# Designing a nanobody against a secreted protein from Halobacteria

A tyrosine, set in a loop between a histidine and a proline, is the landmark of this site on a secreted protein from Halobacteria. The target sequence may be one domain of that protein, and the binder is a 120-residue nanobody. All structures and outcomes here are computed by a prediction model, so real binding may differ.

Target sequence: MKRRNVLRVIGSTVAASLAGCTDASNSNAQSGSGVNIKTTKSVLEKYQSSQKALDDGYQNLDVCIDKLGKPFVNPEFTELSYDQPQVLFYQKTTSGELELAGAEWFVPAESTDEPPELFGEEDRMTLKGPMEGHYPDQPRHYGLHGWLFSENPNGQFAKFNPNITC

Starting nanobody: QVKLQQSGGGLVQPGGSLRLSCAASESIASVLALGWYRQAPGNQRELVATILYDDTTNYADSVKGRFTISRDNAKNTVYLQMNNLEPGDTAVYYCNLLRILRYYNLDRYWGQGTQVTVSS

Modelled complex:
């Protein structure tokens, strides 16, 4: 039976992935993190507090994107790690508080020849891409959205969660 | 550096209208977001409206149905049309430009501020 693990390591550089990215699949996969989804969710539970995310270097973009929510991005996370999603997605409750809904991991396409993987053998997910950036300075990248803290009728790892509205 | 030059504003009676403008020194066509914020004396700056690169808009609840954000990419200008103004709308209004640079560094730029005063 698997157990919770404690988060240890942090990198650098801000990133954002916005609605409108076009997915492309690659047949060659690399092993990613060996840490499963359950443990990943447990490690990221601290970010139910958006203040803890700010304290850890996430920056509030102060925007809301329909079906994604309110992104907080961490410029320090430059490498793929299960415990260092570059983006956290929040939604505003009716009381005005922020509630964690999901996360996004990504790497620039230039940093790898193969789509990277996350979540270990049993839960393995291949990052989608390479996809073009939507704005002029956004580089090509591989990405994975994980709706680990909200229900998503389209699936836990679908790009969009229609339950998230602005 | 992007410079944001604001115009519009002034004194208006309750129920009146104003249009704020914010001209950018560089292209706004592909920036992530443009927004309007306001700050009344003694309060924190609050978000009023945003318009994203895909023209999706969002508004604070207090202004929905009365305010409209829009942009003209040919003029590099973002606007805030404010209708049915109330004394509670009295504040200094700031435009904001959010850009993401290579490797995802965030760039934020602020306009100089424009006073809006709603009083009888």
């Amino acid at each position: 039976m698997k157990r919770r693990n404690v988060l240890r390591v942090i990198g650098s550089t801000v990133a954002a992935s916005l609605a409108g990215c076009t997915d492309a699949s690659n047949s060659n996969a690399q092993s990613g993190s060996g840490v499963n989804i359950k443990t990943t969710k447990s490690v990221l539970e601290k970010y139910q507090s958006s203040q803890k995310a700010l304290d850890d270097g996430y920056q509030n973009l102060d925007v809301c994107i329909d079906k994604l929510g309110k992104p907080f991005v961490n410029p320090e996370f430059t490498e793929l790690s299960y415990d260092q999603p570059q983006v956290l997605f929040y939604q505003k409750t009716t009381s005005g508080e922020l509630e964690l809904a999901g996360a996004e991991w990504f790497v620039p396409a230039e940093s790898t020849d193969e789509p990277p993987e996350l979540f270990g053998e049993e839960d393995r997910m291949t990052l989608k891409g390479p996809m073009e950036g939507h704005y002029p300075d956004q580089p090509r990248h591989y990405g994975l959205h994980g709706w680990l803290f909200s229900e998503n009728p389209n699936g836990q790892f679908a790009k969009f969660n229609p339950n998230i509205t602005c | 550096q992007v410079k944001l030059q604001q115009s519009g504003g002034g004194l208006v009676q309750p129920g009146g209208s104003l249009r704020l403008s914010c001209a950018a020194s560089e292209s706004i066509a592909s920036v992530l977001a443009l927004g309007w914020y306001r700050q009344a004396p003694g309060n924190q700056r609050e978000l009023v409206a945003t318009i994203l690169y895909d023209d999706t808009t969002n508004y604070a609840d207090s202004v929905k149905g009365r305010f409209t954000i829009s942009r003209d990419n040919a003029k590099n200008t973002v606007y805030l049309q404010m209708n049915n103004l109330e004394p509670g709308d009295t504040a200094v209004y700031y435009c904001n430009l959010l850009r993401i640079l290579r490797y995802y560094n965030l760039d934020r730029y602020w306009g100089q501020g424009t006073q809006v005063t709603v009083s009888s």

Numbering runs sequentially along each chain, rather than by an antibody scheme. The landmark is target Y135. The site also takes in the target loop from Q59 to I65 and the strand residues V73, Q86, V87 and F106. Every mutation is in the nanobody, and each design is compared with its parent, the best design up to that point.

## S30F, L98I, Y103P and R108W

What follows from changing S30 in CDR1 together with L98, Y103 and R108 in CDR3?

Result: The design ranks far worse, and the parent stays. In the parent, S30 rests on target P136, L98 on target L61 and Y103 on target P108. Y103 also hydrogen-bonds to target E110, and R108 to the backbone of target L61. The model cannot place the mutant reliably, so its contacts are unknown and no single mutation can be blamed.

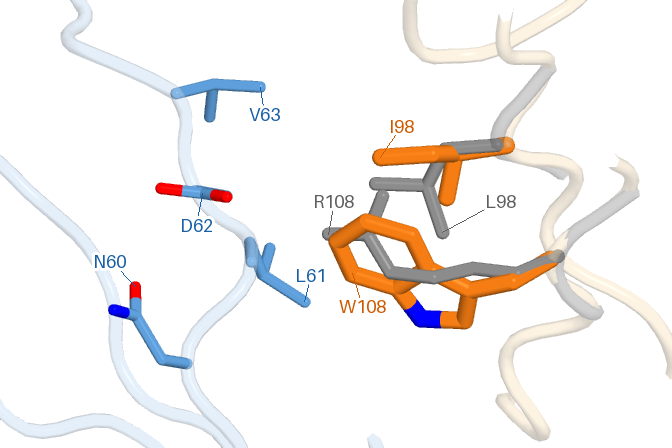
R108W and L98I, laid onto the parent's pose near target N60, L61, D62 and V63, with old side chains gray, new ones orange and target residues blue. Dashes in these pictures mark polar contacts in a single prediction; the text goes by what most predictions agree on, which may be fewer bonds.

## L106V

How does a shorter hydrophobic side chain fare at CDR3 position 106?

Result: L106V comes out ahead in the prediction and is carried forward. Valine keeps leucine's contacts with target Q59 and L61 but no longer reaches target V73. Binder L101 now meets target D137 and binder Y104 hydrogen-bonds to target E104, while binder Y37 loses its packing against target D62. The smaller residue may let CDR3 settle more comfortably.

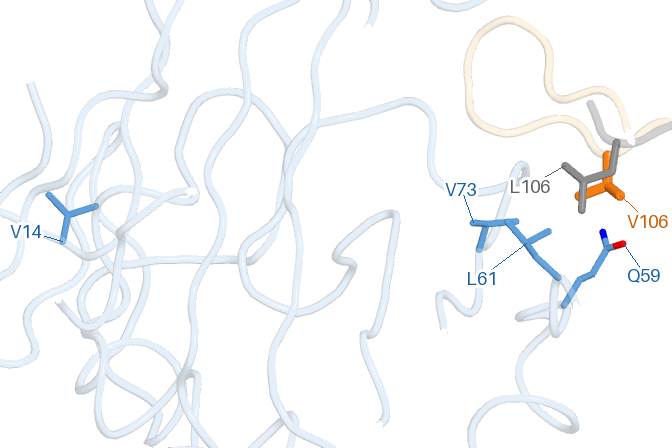
L106V beside target V14, Q59, L61 and V73.

## I100L

Does swapping isoleucine for its isomer matter at CDR3 position 100?

Result: I100L ranks better and becomes the parent. Both residues lie against target L61 and Y135. With leucine, the backbone at binder R102 and Y104 gains hydrogen bonds to target Y135, and binder Y103 reaches target P139. Leucine branches farther from the backbone, which may suit the loop's shape here.

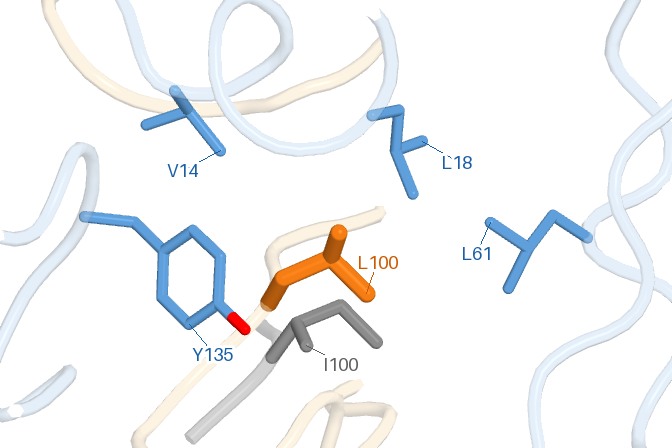
I100L with target V14, L18, L61 and Y135.

## L52I, Y53W, N58T and V106Y

What happens when three CDR2 mutations accompany a tyrosine at CDR3 position 106?

Result: The design is far inferior by the score and is dropped. I52 keeps its contacts with target V63 and I65, position 53 moves from target A15 to I65, and T58 only grazes target C64. Y106 adds a hydrogen bond to target Q59 and reaches target V73.

However, the nanobody repositions. Binder R102 gains a salt bridge to target E110, but the backbone hydrogen bonds to target Y135 disappear. That trade may be costly, though the four mutations cannot be separated.

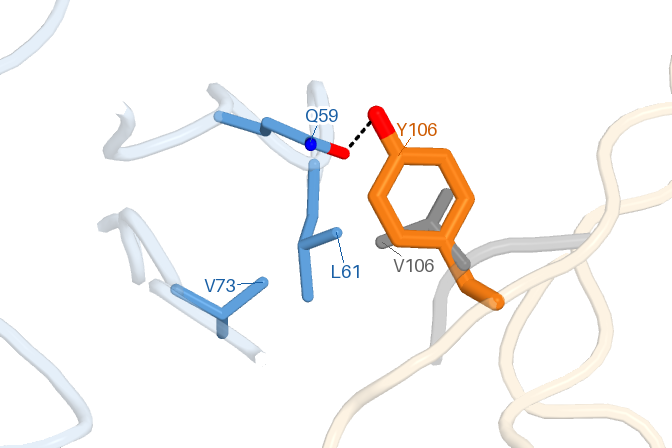
V106Y beside target Q59, L61 and V73.

## S30N, L32F, Y103G and Y104F

How does the design respond to two larger side chains in CDR1 and two smaller ones in CDR3?

Result: It is more likely to bind, by the model, and all four mutations are kept. N30 sits more firmly on target P136. Where L32 only brushed the surface, F32 lies against target L61, V63 and Y135. G103 gives up tyrosine's contacts with target F106, P108 and P139. F104 loses its hydrogen bonds and some packing but stays on target V73, Q86, V87 and F106.

The nanobody also moves, bringing binder Y53 onto target Y135 and P136 and binder L47 onto target D62. Better hydrophobic packing may outweigh the lost hydrogen bonds, but the credit belongs to the set.

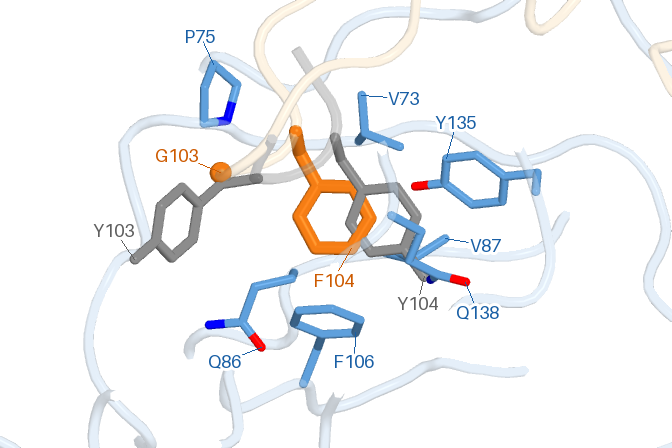
Y104F and Y103G among target V73, P75, Q86, V87, F106, Y135 and Q138.

## Y53G

What is the effect of removing the side chain at CDR2 position 53?

Result: Y53G ranks about the same, so the parent stays. Tyrosine covers target H134, Y135 and P136 and hydrogen-bonds to the H134 backbone, whereas glycine makes no lasting contact. Binder R99 also loses its salt bridge to target D137. New contacts may compensate: the backbone of binder L101 bonds to target Y135, and binder R102 meets target P139.

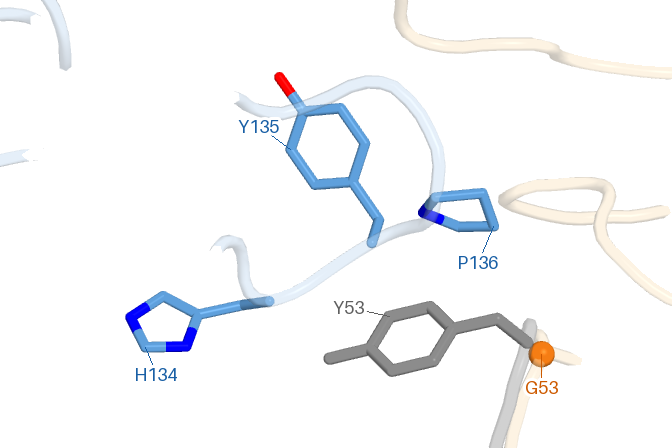
Y53G next to target H134, Y135 and P136.

## L100E

How does a negative charge fare at position 100?

Result: L100E falls far behind in the prediction and is rejected. Glutamate trades leucine's packing against target L61 and Y135 for contact with target V73 and hydrogen bonds to target Y135 and Q138. Binder N30 gains bonds to target D137, but binder F104 leaves target V73 and Q86. The polar gains probably cannot repay the cost of putting a charge in a hydrophobic spot.

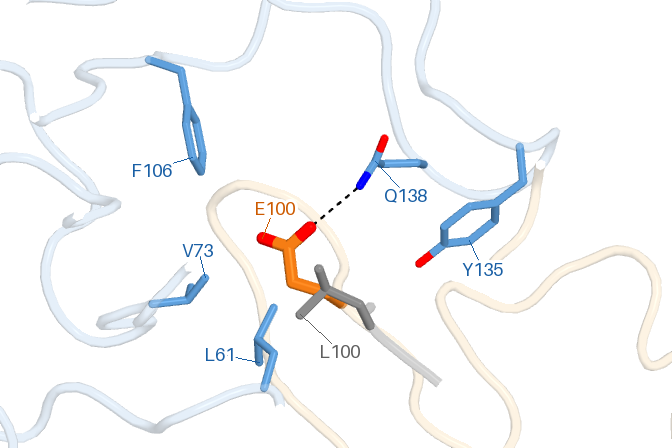
L100E with target L61, V73, F106, Y135 and Q138.

## R99H

What does replacing arginine with histidine do at CDR3 position 99?

Result: R99H is level with the parent by the score and is not adopted. Arginine forms a salt bridge with target D137, which the shorter, mostly neutral histidine hardly reaches. The bridge seems to contribute little, perhaps because water competes for both charges.

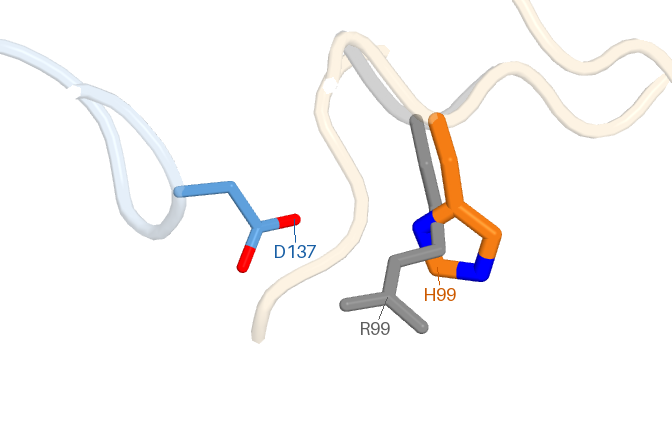
R99H opposite target D137.

## L100Y and G103I

What comes of enlarging CDR3 positions 100 and 103 together?

Result: The pair ranks worse, and the parent stays. Y100 keeps target Y135 and reaches target Q138 but loses target L61. I103 gains target F106, P108 and P139, where glycine only skimmed target P75. Binder V106 parts from target Q59, and the salt bridge from binder R99 breaks. A poor fit at position 100 is plausible, though neither mutation is tested alone.

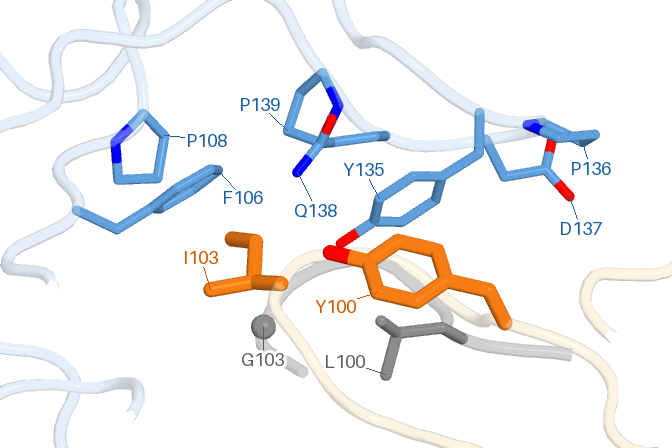
L100Y and G103I near target F106, P108 and the loop from Y135 to P139.

## N30S

Does restoring the starting serine at CDR1 position 30 change anything?

Result: N30S ties with the parent, give or take, and N30 remains. Both small polar residues rest on target P136. This suggests that S30N contributes little to the gain of the set it arrives with.

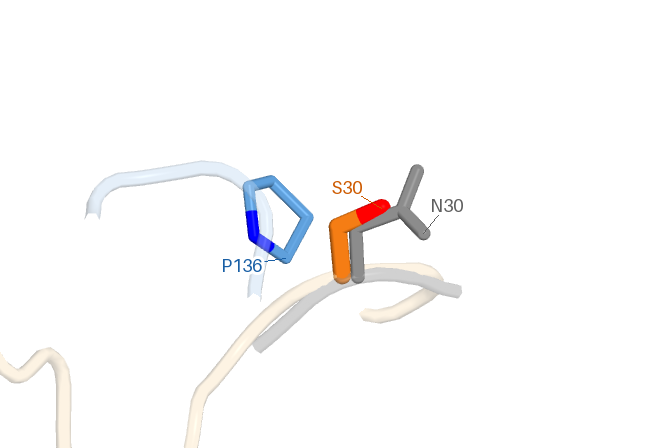
N30S against target P136.

## N58M

How does methionine compare with asparagine at CDR2 position 58?

Result: N58M ranks about the same and is set aside. Asparagine touches target C64 and hydrogen-bonds to its backbone. Methionine loses the bond but contacts both target V63 and C64, apparently an even exchange.

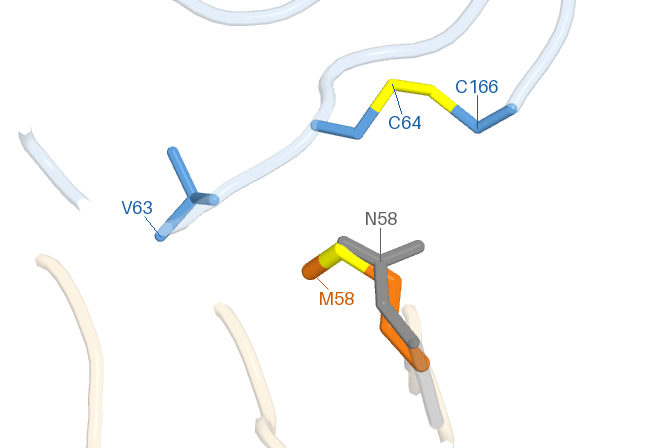
N58M beside target V63, C64 and C166.

## A29R, N30T, F32E and R102P

What do three CDR1 mutations and a proline in CDR3 do together?

Result: The design is much less likely to bind, by the model, and is discarded. Position 29 stays clear of the target, and T30 keeps target P136. E32 retains target Y135 but loses target L61 and V63. P102 gives up arginine's salt bridge to target E110, and the bridge from binder R99 also goes. Replacing a hydrophobic ring with a charge at position 32 is a likely cause, but it is not isolated.

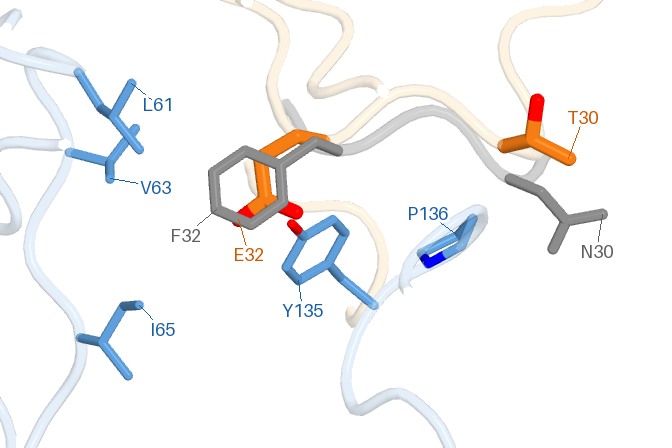
F32E and N30T with target L61, V63, I65, Y135 and P136.

## T56S and R102P

How does the same proline fare alongside a serine at CDR2 position 56?

Result: The pair is superior by the score and joins the parent. Neither threonine nor serine at 56 holds on to the target. P102 loses the salt bridge to target E110 and lightly touches target D137 and P139. Target D62 loses its packing with binder Y37 and its salt bridge with binder R108.

The contacts do not explain the gain. Proline may stiffen CDR3 usefully, though T56S could also contribute. R102P is therefore unlikely to account by itself for the previous design's fall.

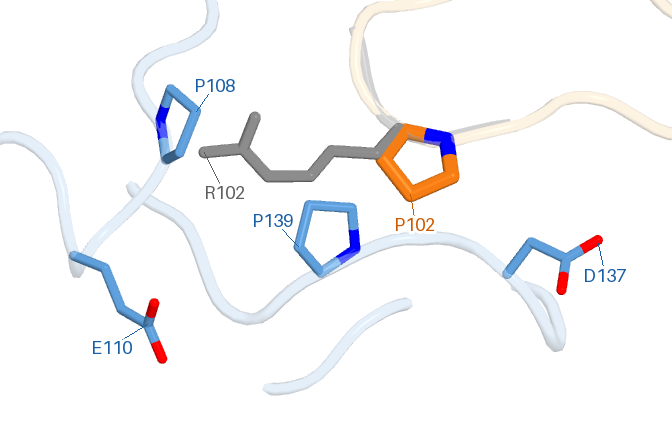
R102P near target P108, E110, D137 and P139.

## L100F

What happens with a larger, purely hydrophobic ring at position 100?

Result: L100F ranks far worse, so leucine stays. Phenylalanine still contacts target L61 and Y135. A few contacts appear elsewhere, while binder V106 loses target Q59 and binder R99 loses its salt bridge. These changes hardly explain so large a drop, but the ring may be the wrong shape for the space.

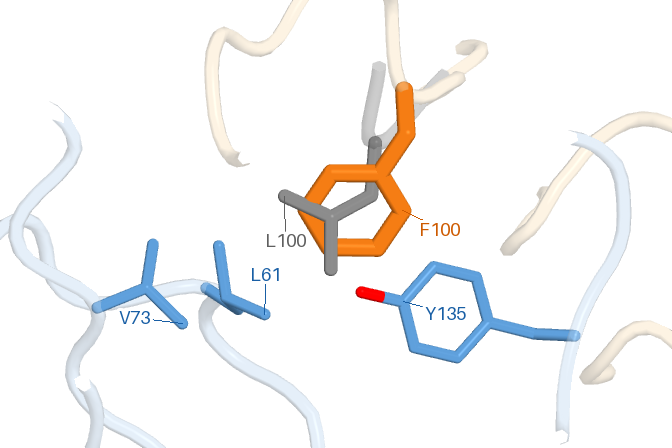
L100F among target L61, V73 and Y135.

## L100H

How does a smaller, polar ring do at that position?

Result: L100H comes out far behind in the prediction and is not kept. Histidine touches target Y135 but not target L61, and binder V106 and R99 again lose their partners. It seems to match neither leucine's shape nor its hydrophobicity.

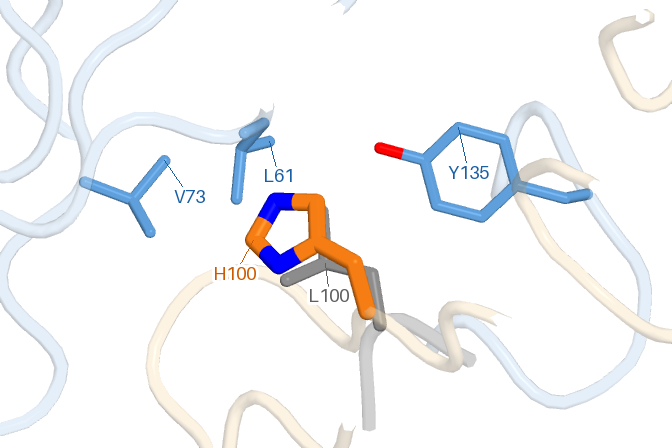
L100H among target L61, V73 and Y135.

## F32I, Y53D, L100I and G103M

What follows from this set of mutations across all three CDRs?

Result: The design is far inferior by the score, and the parent stands. I32 keeps target Y135 but loses target L61 and V63. D53 leaves target Y135 and P136 and only grazes target H134. I100 keeps leucine's partners, and M103 reaches target T78, F106 and P108. Thinner packing at 32 and the return of isoleucine at 100 may both matter, but their shares are unknown.

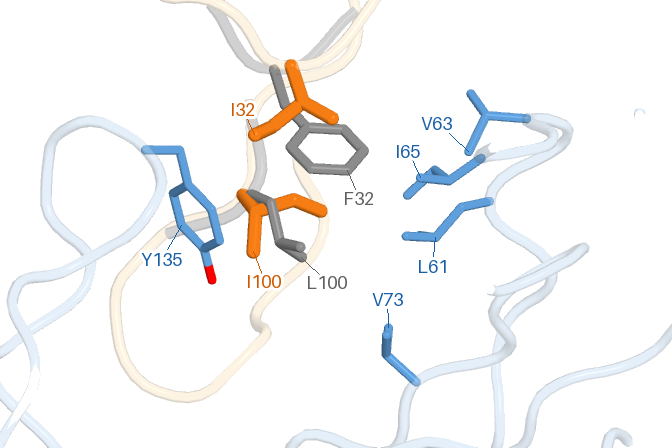
L100I and F32I with target L61, V63, I65, V73 and Y135.

## The final design

The best design overall is the one made by adding T56S and R102P. It carries S30N, L32F, T56S, I100L, R102P, Y103G, Y104F and L106V. It ranks far better than the start, and the model is confident in its interface.

Final nanobody: QVKLQQSGGGLVQPGGSLRLSCAASESIANVFALGWYRQAPGNQRELVATILYDDSTNYADSVKGRFTISRDNAKNTVYLQMNNLEPGDTAVYYCNLLRLLPGFNVDRYWGQGTQVTVSS

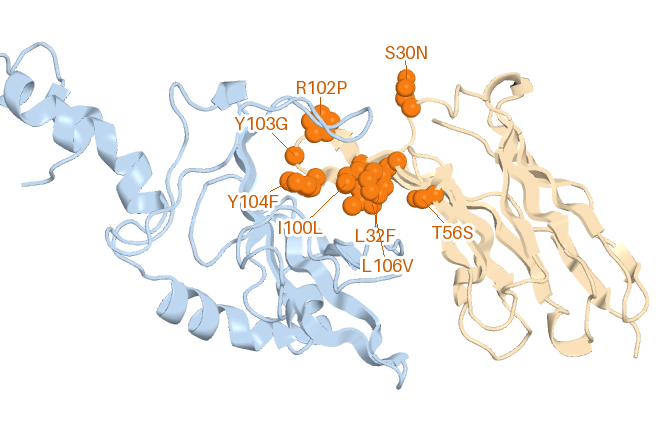
The whole final complex, with the target pale blue, the nanobody pale orange and side chains that differ from the start as orange spheres.

## What this target wants

The predictions favor hydrophobic cover for target L61 and Y135. Binder L100 touches both and is the most clearly demanding position: isoleucine ranks lower, and glutamate, histidine and phenylalanine far lower. Binder F32 spans the same pair and target V63, although its value is inferred only from combined mutations.

Around this core, the favored design sets F104 on target V73, Q86, V87 and F106, with L98 and a compact V106 against target L61 and L52 against target V63. Binder Y37 hydrogen-bonds to target D62, and binder R108 to the backbone of target L61. Glycine at 103 and proline at 102 accompany gains, though neither is tested alone.

Binder positions 30, 53, 58 and 99 each tolerate a substitution, and the salt bridges to target D137 and E110 appear dispensable. The predictions argue against charges or rings at 100, against giving up the ring at 32, and against adding contacts at the edge at the expense of the fit around target L61 and Y135.